# Fitting a nanobody to a helix-turn-helix protein

A phenylalanine projects from one helix of the target, a helix-turn-helix domain-containing protein from the Terrabacteria group, and a 121-residue nanobody is modelled around its ring. All structures and binding outcomes here are computed, and none has been checked by experiment.

Target sequence: MADELEAAFGQVVRQLRESKGMSQEELSFACGRHRTYISLIERGKNSPSMRTLWMLADALGVRPDELVRVTVDRLGG

Starting nanobody: QVQLVESGGGLVQAGGSLRLSCAASGYTSSIYNMGWFRQAPGKEREGVAAMDKGGDAILYADSVKGRFTISRDKGKNTVYLQMDSLKPEDTATYYCAALESRGYGRAKIHWGQGTQVTVSS

Structure prediction before any mutation:
């Protein structure tokens, strides 16, 4: 269950980033995290904190609730 | 409304040094992270070095660690990139980047026009 959550969230983050034409390095710059951390998130290797969720949402130009909602949809699908 | 002015690029021999600077002007109250990206012809733009508003480095490309140093005037919207031990592989257009953040969903990266760095062997 937890591994599926991190994987789904990471896929959503990657999809949004790619749709905006952003590299992982650009996303790391925008949210103030090391590029490795962004890579780990996208590969589902890290469990994001609330703070990380807010930082990613801001950087990706979406609301935090949208990230959660899309992640829930991916888990159910 | 945010303008980034880069300077310090040029032609240099391998092993030499250059110092880039970038000043943000305009509506700068919401500028947070600043840094440098570079793009060589035919390659994707890559991050080189970046620093948060508090002066902590948040990015160094592996290829530049130990050779490049980012710094920032405390409390100012000017960043510098000291480039030492330059290699031909560092040849690229260098872009200043500045993060504007006004809240959820409103972050935007501002880019400078770029300054050319050419390292001859």
């Amino acid at each position: 269950m937890a591994d599926e959550l991190e994987a789904a969230f990471g896929q959503v983050v990657r999809q949004l980033r790619e749709s905006k034409g952003m590299s992982q390095e650009e996303l790391s710059f925008a949210c103030g995290r090391h590029r490795t951390y962004i890579s780990l998130i996208e590969r589902g290797k890290n469990s994001p904190s609330m703070r990380t969720l807010w930082m990613l949402a801001d950087a990706l130009g979406v609301r935090p609730d949208e990230l959660v909602r899309v992640t829930v949809d991916r888990l159910g699908g | 409304q945010v303008q980034l002015v880069e300077s310090g690029g040029g032609l240099v021999q391998a092993g030499g040094s250059l110092r880039l600077s970038c000043a943000a002007s305009g509506y700068t109250s919401s500028i947070y992270n600043m840094g440098w990206f570079r793009q060589a012809p035919g390659k994707e733009r890559e991050g080189v070095a970046a620093m948060d508003k508090g002066g902590d480095a948040i990015l160094y490309a592996d290829s530049v660690k130990g050779r490049f140093t980012i710094s920032r005037d405390k409390g100012k919207n000017t960043v510098y990139l000291q480039m030492d031990s330059l290699k031909p592989e560092d040849t690229a257009t260098y872009y200043c980047a500045a993060l504007e953040s006004r809240g959820y969903g409103r972050a935007k990266i501002h880019w400078g026009q770029g300054t050319q760095v050419t390292v001859s062997s």

Numbering runs sequentially along each chain, without an antibody scheme. At the start, binder residues N33, F37, A50, A97, L99 and I109 surround that phenylalanine, target F29, while CDR3 reaches a second patch at target W54, D58 and P64. Each candidate adds mutations to the running best, initially this starting design.

## 1. A98P/S101V

The predicted affinity of A98P/S101V shows a steep decline from the running best. In CDR3, A98 grazes target F29 and S101 hydrogen-bonds to target D58. Valine cannot make that side-chain bond, and proline may distort the loop, but the candidate has no reliable pose to support either explanation.

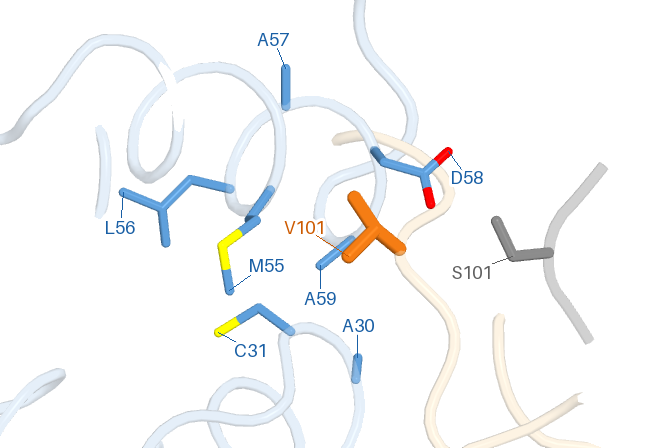
S101V overlaid on the earlier pose, with the old side chain gray, the new one orange, and target A30, C31 and M55 through A59 blue. Dashes in these pictures mark polar contacts in a single prediction; a bond that most other predictions lack is treated as absent in the text.

## 2. G35F/S101R

It seems from the model that G35F/S101R is highly unfavorable to binding. G35 in CDR1 lies just within reach of target F29, where a second ring may not fit. Arginine replaces the serine bonded to target D58. The complex cannot be placed with confidence, so the two effects remain entangled and the starting design stays.

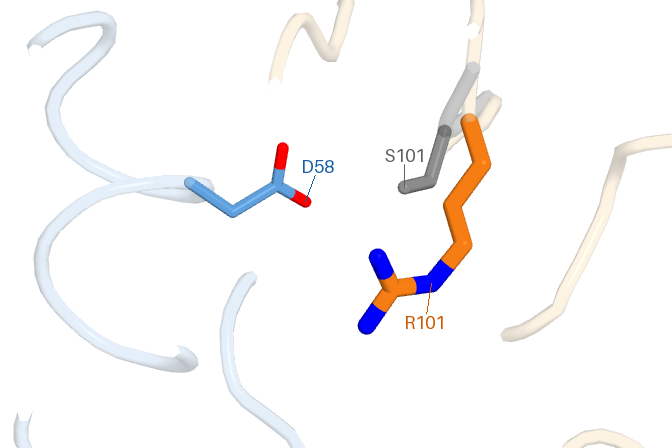
S101R overlaid on the earlier pose, beside target D58.

## 3. Y104A/A107V

If Y104A/A107V were made, binding would be expected to suffer. In CDR3, Y104 hydrogen-bonds to target W54 and rests against W54 and P64, while A107 touches target D58. Removing the ring plausibly leaves a nonpolar patch uncovered, though no dependable pose emerges and the valine may contribute.

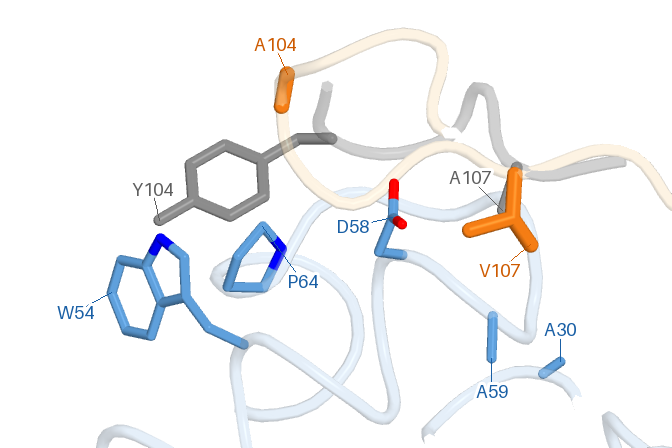
Y104A/A107V overlaid on the earlier pose, near target W54, D58 and P64.

## 4. G35S/L99G

Versus the running best, G35S/L99G is predicted to be much the weaker binder. L99 in CDR3 covers target F29 and A30, and glycine would remove that nonpolar surface while loosening the loop. Serine adds a polar group in CDR1 near the same ring. Either could matter, as the candidate's pose is uncertain.

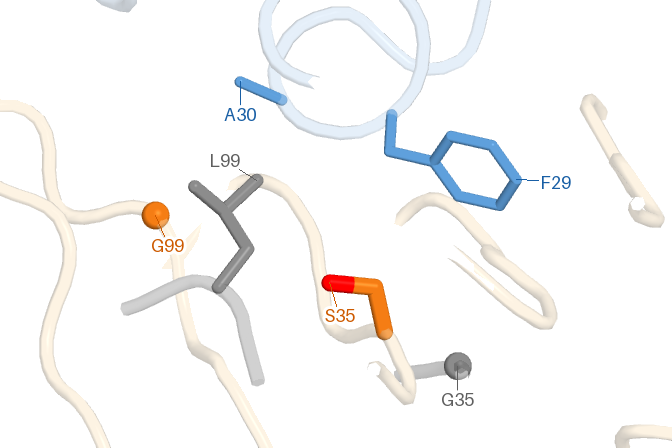
G35S/L99G with target F29 and A30.

## 5. A57E/S101R

Calculations indicate that A57E/S101R favors complex formation. Binder R101 replaces serine's hydrogen bond with a salt bridge to target D58, a natural pairing of opposite charges. In CDR2, position 57 goes from no steady contact to brushing target G32 and R33, and nearby binder L59 settles against both.

Neither mutation is isolated, but arginine is evidently acceptable at 101, which casts suspicion on G35F in candidate 2. Both A57E and S101R enter the running best.

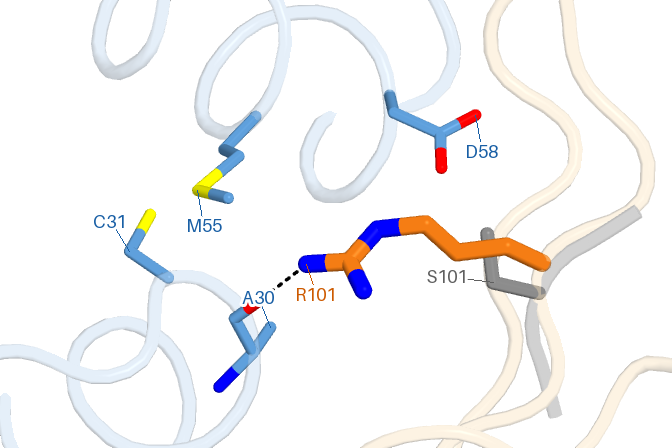
S101R with target A30, C31, M55 and D58.

## 6. N33R/A107Q

The predicted affinity of N33R/A107Q is an improvement over the running best. In CDR1, arginine keeps asparagine's packing and backbone hydrogen bond at target F29, and also reaches the backbone of target A30. In CDR3, glutamine turns alanine's simple contact with target D58 into a hydrogen bond.

Binder Y104 also gains contact with target A57 and bonds to the backbone of target W54 and D58. The longer side chains seem to reach acceptors that the shorter ones miss, and both mutations are carried forward.

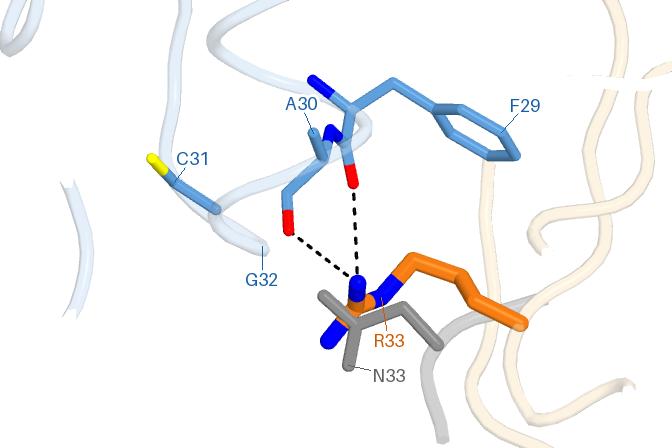
N33R with target F29, A30, C31 and G32.

## 7. R33N/Y104L

Placed in the running best, R33N/Y104L seems strongly unfavorable to predicted binding. Returning binder position 33 to asparagine gives up the bond to target A30. Leucine at 104 only skims target D58, whereas tyrosine spans target W54, A57, D58 and P64. A branched side chain is probably a poor substitute for a broad ring here.

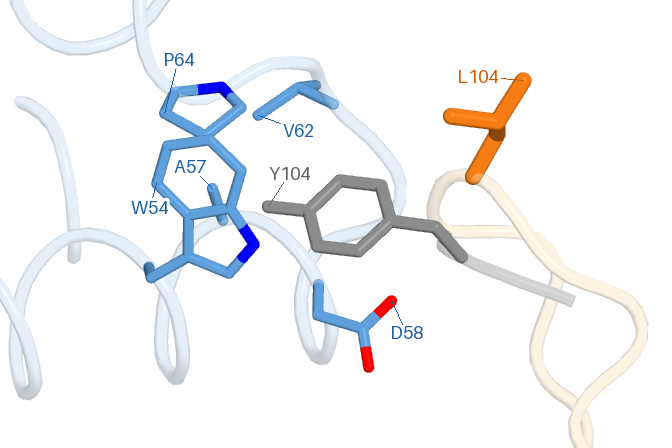
Y104L with target W54, A57, D58 and P64.

## 8. Y32M/L99D

With Y32M/L99D, modelled binding would probably be compromised. CDR1 position 32 makes no lasting contact in either form. Aspartate at 99 still meets target F29 and A30, but puts a charge against nonpolar surface, which is likely costly. Binder R33 and R101 gain contacts, while Y104 loses its backbone bonds and its contact with target A57.

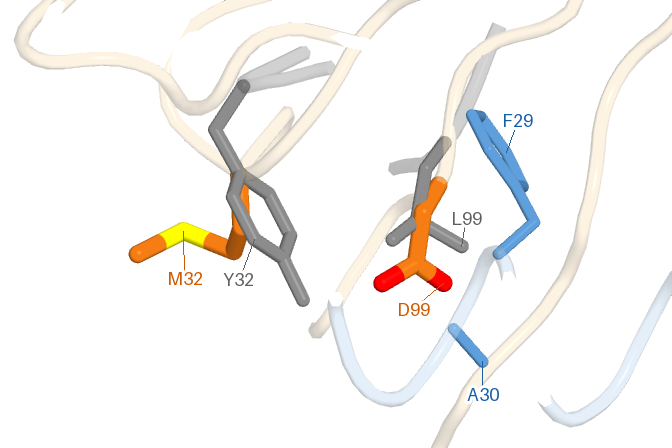
Y32M/L99D with target F29 and A30.

## 9. L59Y/L99M

Against the running best, L59Y/L99M is computed to be a far weaker binder. L59 in CDR2 lies along the target's G32, R33 and H34 loop, and L99 covers target F29 and A30. Tyrosine is bulkier and methionine more flexible, so shape may matter as well as hydrophobicity, but there is no trustworthy pose to show it.

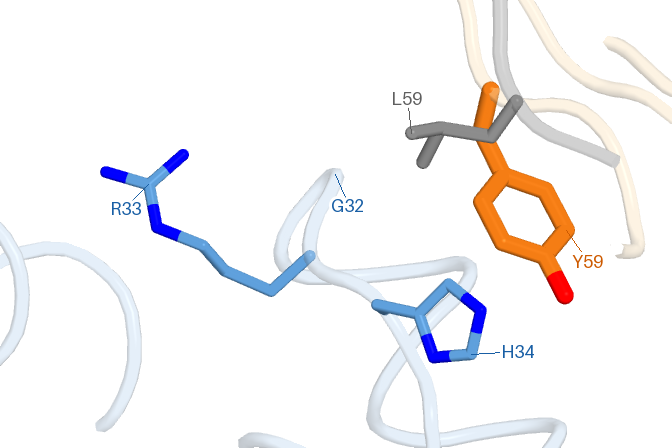
L59Y with target G32, R33 and H34.

## 10. Y104F/R106H

The calculations show Y104F/R106H favoring association with the target. Phenylalanine keeps the ring against target W54, A57, D58 and P64, although tyrosine's hydrogen bonds disappear. CDR3 position 106 only grazes target D58 before and after, and binder Q107 now also packs against that aspartate.

The hydroxyl thus appears dispensable, perhaps because a plain ring is easier to bury, though the contacts do not settle which mutation helps. Both join the running best.

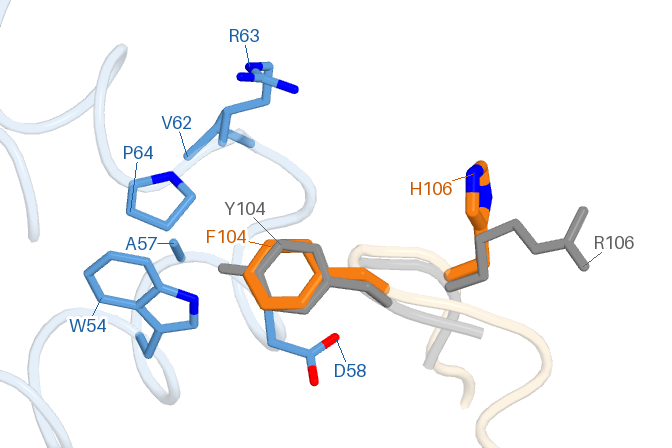
Y104F/R106H with target W54, A57, D58 and P64.

## 11. D56N/G105W

Predicted affinity for D56N/G105W declines from the running best. CDR2 position 56 has no steady contact either way. In CDR3, tryptophan keeps glycine's backbone bond to target D58 and spreads over target W54, A57, D58 and G61 through P64. However, binder F104 loses target W54, A57 and D58, suggesting that the two rings compete for one surface.

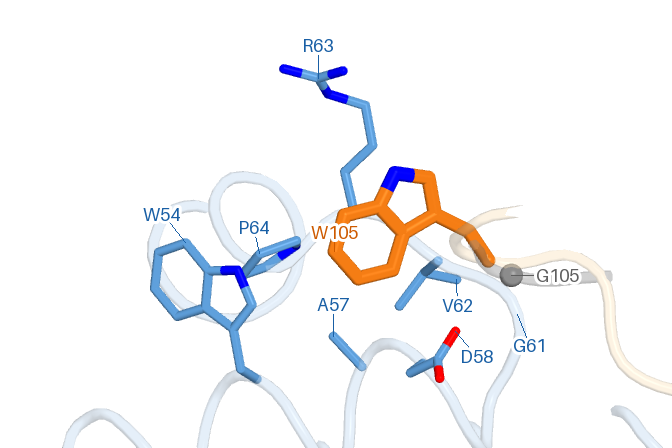
G105W with target W54, A57, D58 and G61 through P64.

## 12. D52N/G105W

In the model, D52N/G105W appears unfavorable to binding. Neither aspartate nor asparagine at CDR2 position 52 holds a target contact. Binder W105 again takes over the patch, and F104 loses the same partners. A matching result with a different companion mutation points toward the tryptophan.

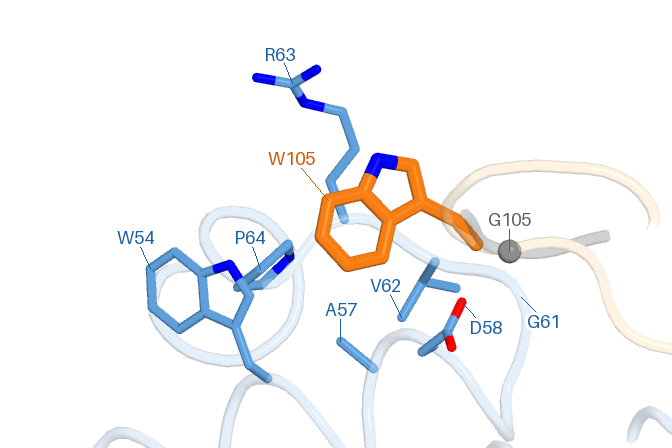
G105W beside target W54, D58 and P64.

## 13. A50M/G105W

If A50M/G105W were introduced, binding would be expected to weaken. In CDR2, methionine keeps alanine's contact with target F29 and extends to target G32, which binder L59 relinquishes. Likewise, binder F104 loses target W54 and A57 as W105 covers them. Both larger residues seem to gain ground at a neighbor's expense.

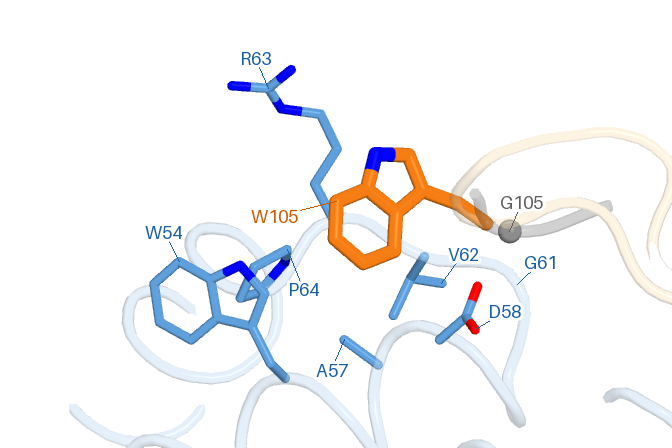
G105W near target W54, A57 and D58.

## 14. G54L/G105W

Versus the running best, G54L/G105W is predicted to be the weaker binder. CDR2 position 54 stays out of steady contact, and binder W105 again supplants F104 on target W54, A57 and D58. G105W is never tested alone, but the recurring pattern suggests that its wide footprint does not repay the disruption.

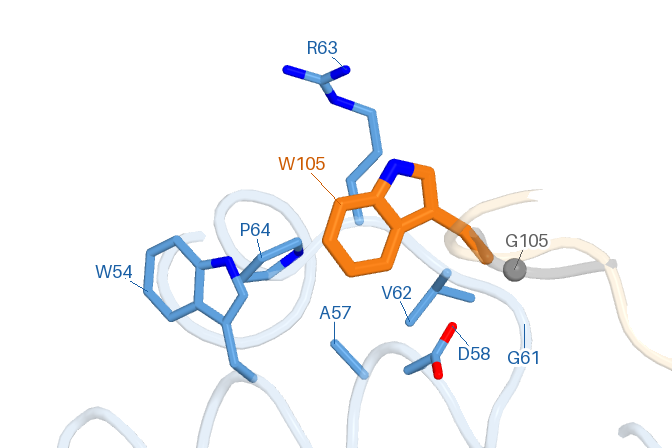
G105W with target W54, D58, V62 and P64.

## 15. A50T/Q107R

Calculations indicate that A50T/Q107R strongly disfavors complex formation. Threonine still touches target F29, though it brings a hydroxyl near the ring. Binder R107 trades glutamine's hydrogen bond for a salt bridge to target D58, contacts target A59 and bonds to the backbone of target A30.

Meanwhile, binder R33 picks up target G32 but loses its bonds to the F29 and A30 backbone. The new arginine may be competing with it, so an added salt bridge need not be a net gain.

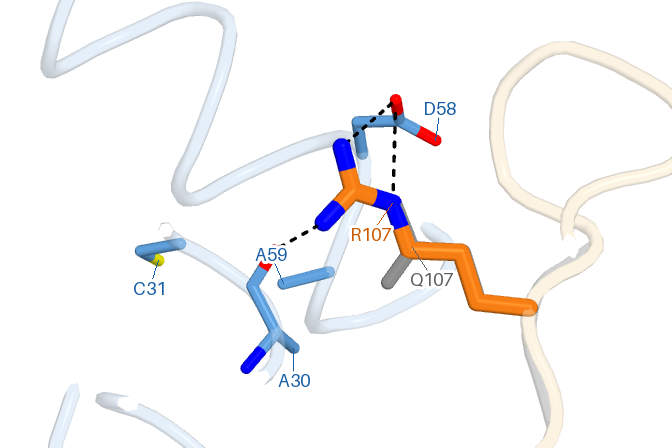
Q107R with target A30, C31, D58 and A59.

## 16. R33I/G35W

Computed affinity for R33I/G35W falls far below the running best. Isoleucine's side chain cannot reproduce the hydrogen bonds from binder R33 to target F29 and A30, and tryptophan probably crowds the space beside F29. No confident placement results, as with the other replacements of binder G35.

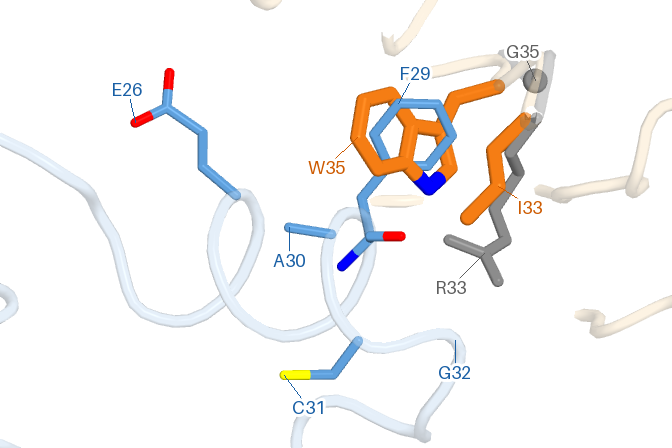
R33I/G35W overlaid on the earlier pose, near target E26, F29 and A30.

## 17. L59E/R101M

It seems that L59E/R101M is very unfavorable to predicted binding. Binder position 59 shifts from target G32 and R33 to H34. Uncharged M101 forfeits the salt bridge to target D58 and scarcely reaches target M55. Binder R33 also loses its backbone bonds, and F104 lets go of target A57. Framework F37 and R45 regain contacts with target E26, apparently without making up the loss.

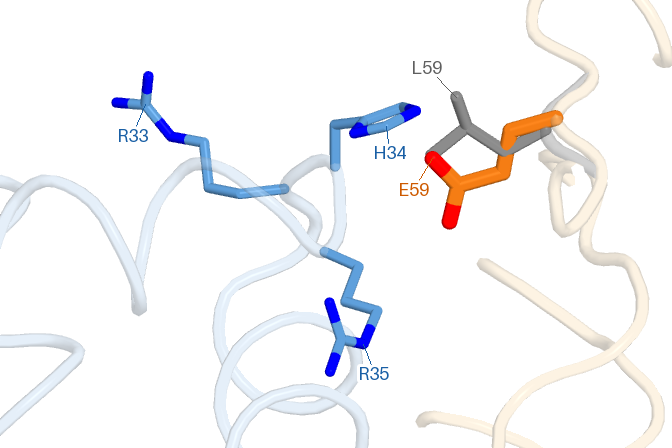
L59E with target R33, H34 and R35, the old binder overlaid on the new pose.

## 18. R33Y/F104H

If R33Y/F104H were made, binding would be expected to suffer severely. Tyrosine is unlikely to match arginine's bonds to the backbone of target F29 and A30. Histidine offers a smaller, more polar ring to the patch around target W54. The pose is unresolved, so both explanations are tentative, and the running best stands.

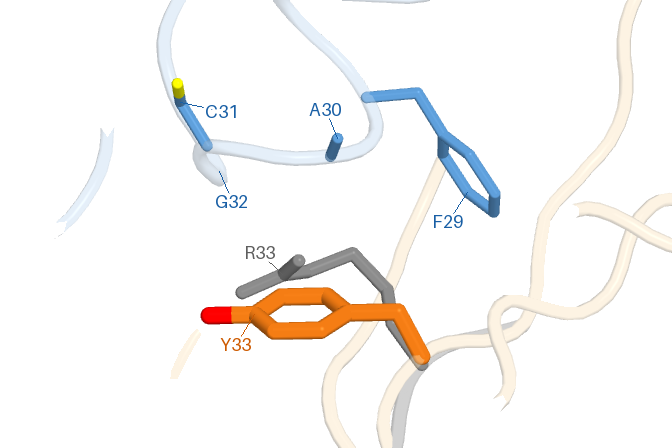
R33Y overlaid on the earlier pose, near target F29, A30, C31 and G32.

## The final design and what the target wants

The overall best is candidate 10, which carries N33R/A57E/S101R/Y104F/R106H/A107Q. It is predicted to bind far better than the start, with moderate confidence in the modelled interface.

Final sequence: QVQLVESGGGLVQAGGSLRLSCAASGYTSSIYRMGWFRQAPGKEREGVAAMDKGGDEILYADSVKGRFTISRDKGKNTVYLQMDSLKPEDTATYYCAALERRGFGHQKIHWGQGTQVTVSS

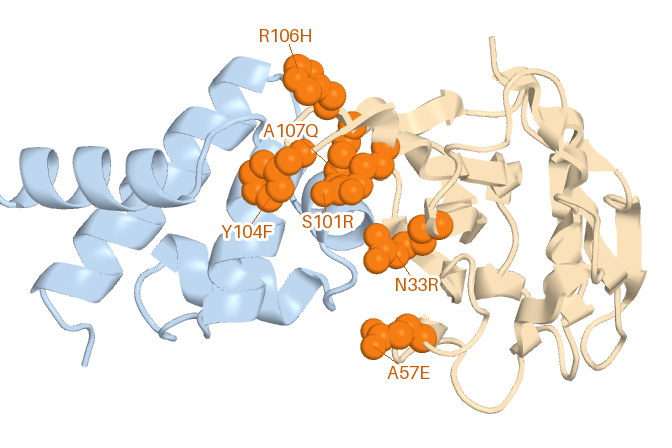
The whole final complex, with the target pale blue, the binder pale orange and side chains that differ from the start as orange spheres.

Around target F29, the predictions favor a nonpolar cradle of binder F37, A50, A97, L99 and I109, with glycine at 35 and arginine at 33 to bond to the target backbone. Leucine at 59 covers the adjoining target loop. At target D58, they favor arginine at 101 for a salt bridge, glutamine at 107 for a hydrogen bond, and a backbone bond from G105. The target's W54 and P64 patch is best served by a nonpolar aromatic ring at 104.

Because mutations come in pairs, these preferences are inferences. The predictions argue against enlarging binder G35, replacing L59 or L99, removing the ring at 104, and adding side chains, such as W105 or R107, that take over contacts a neighbor already makes.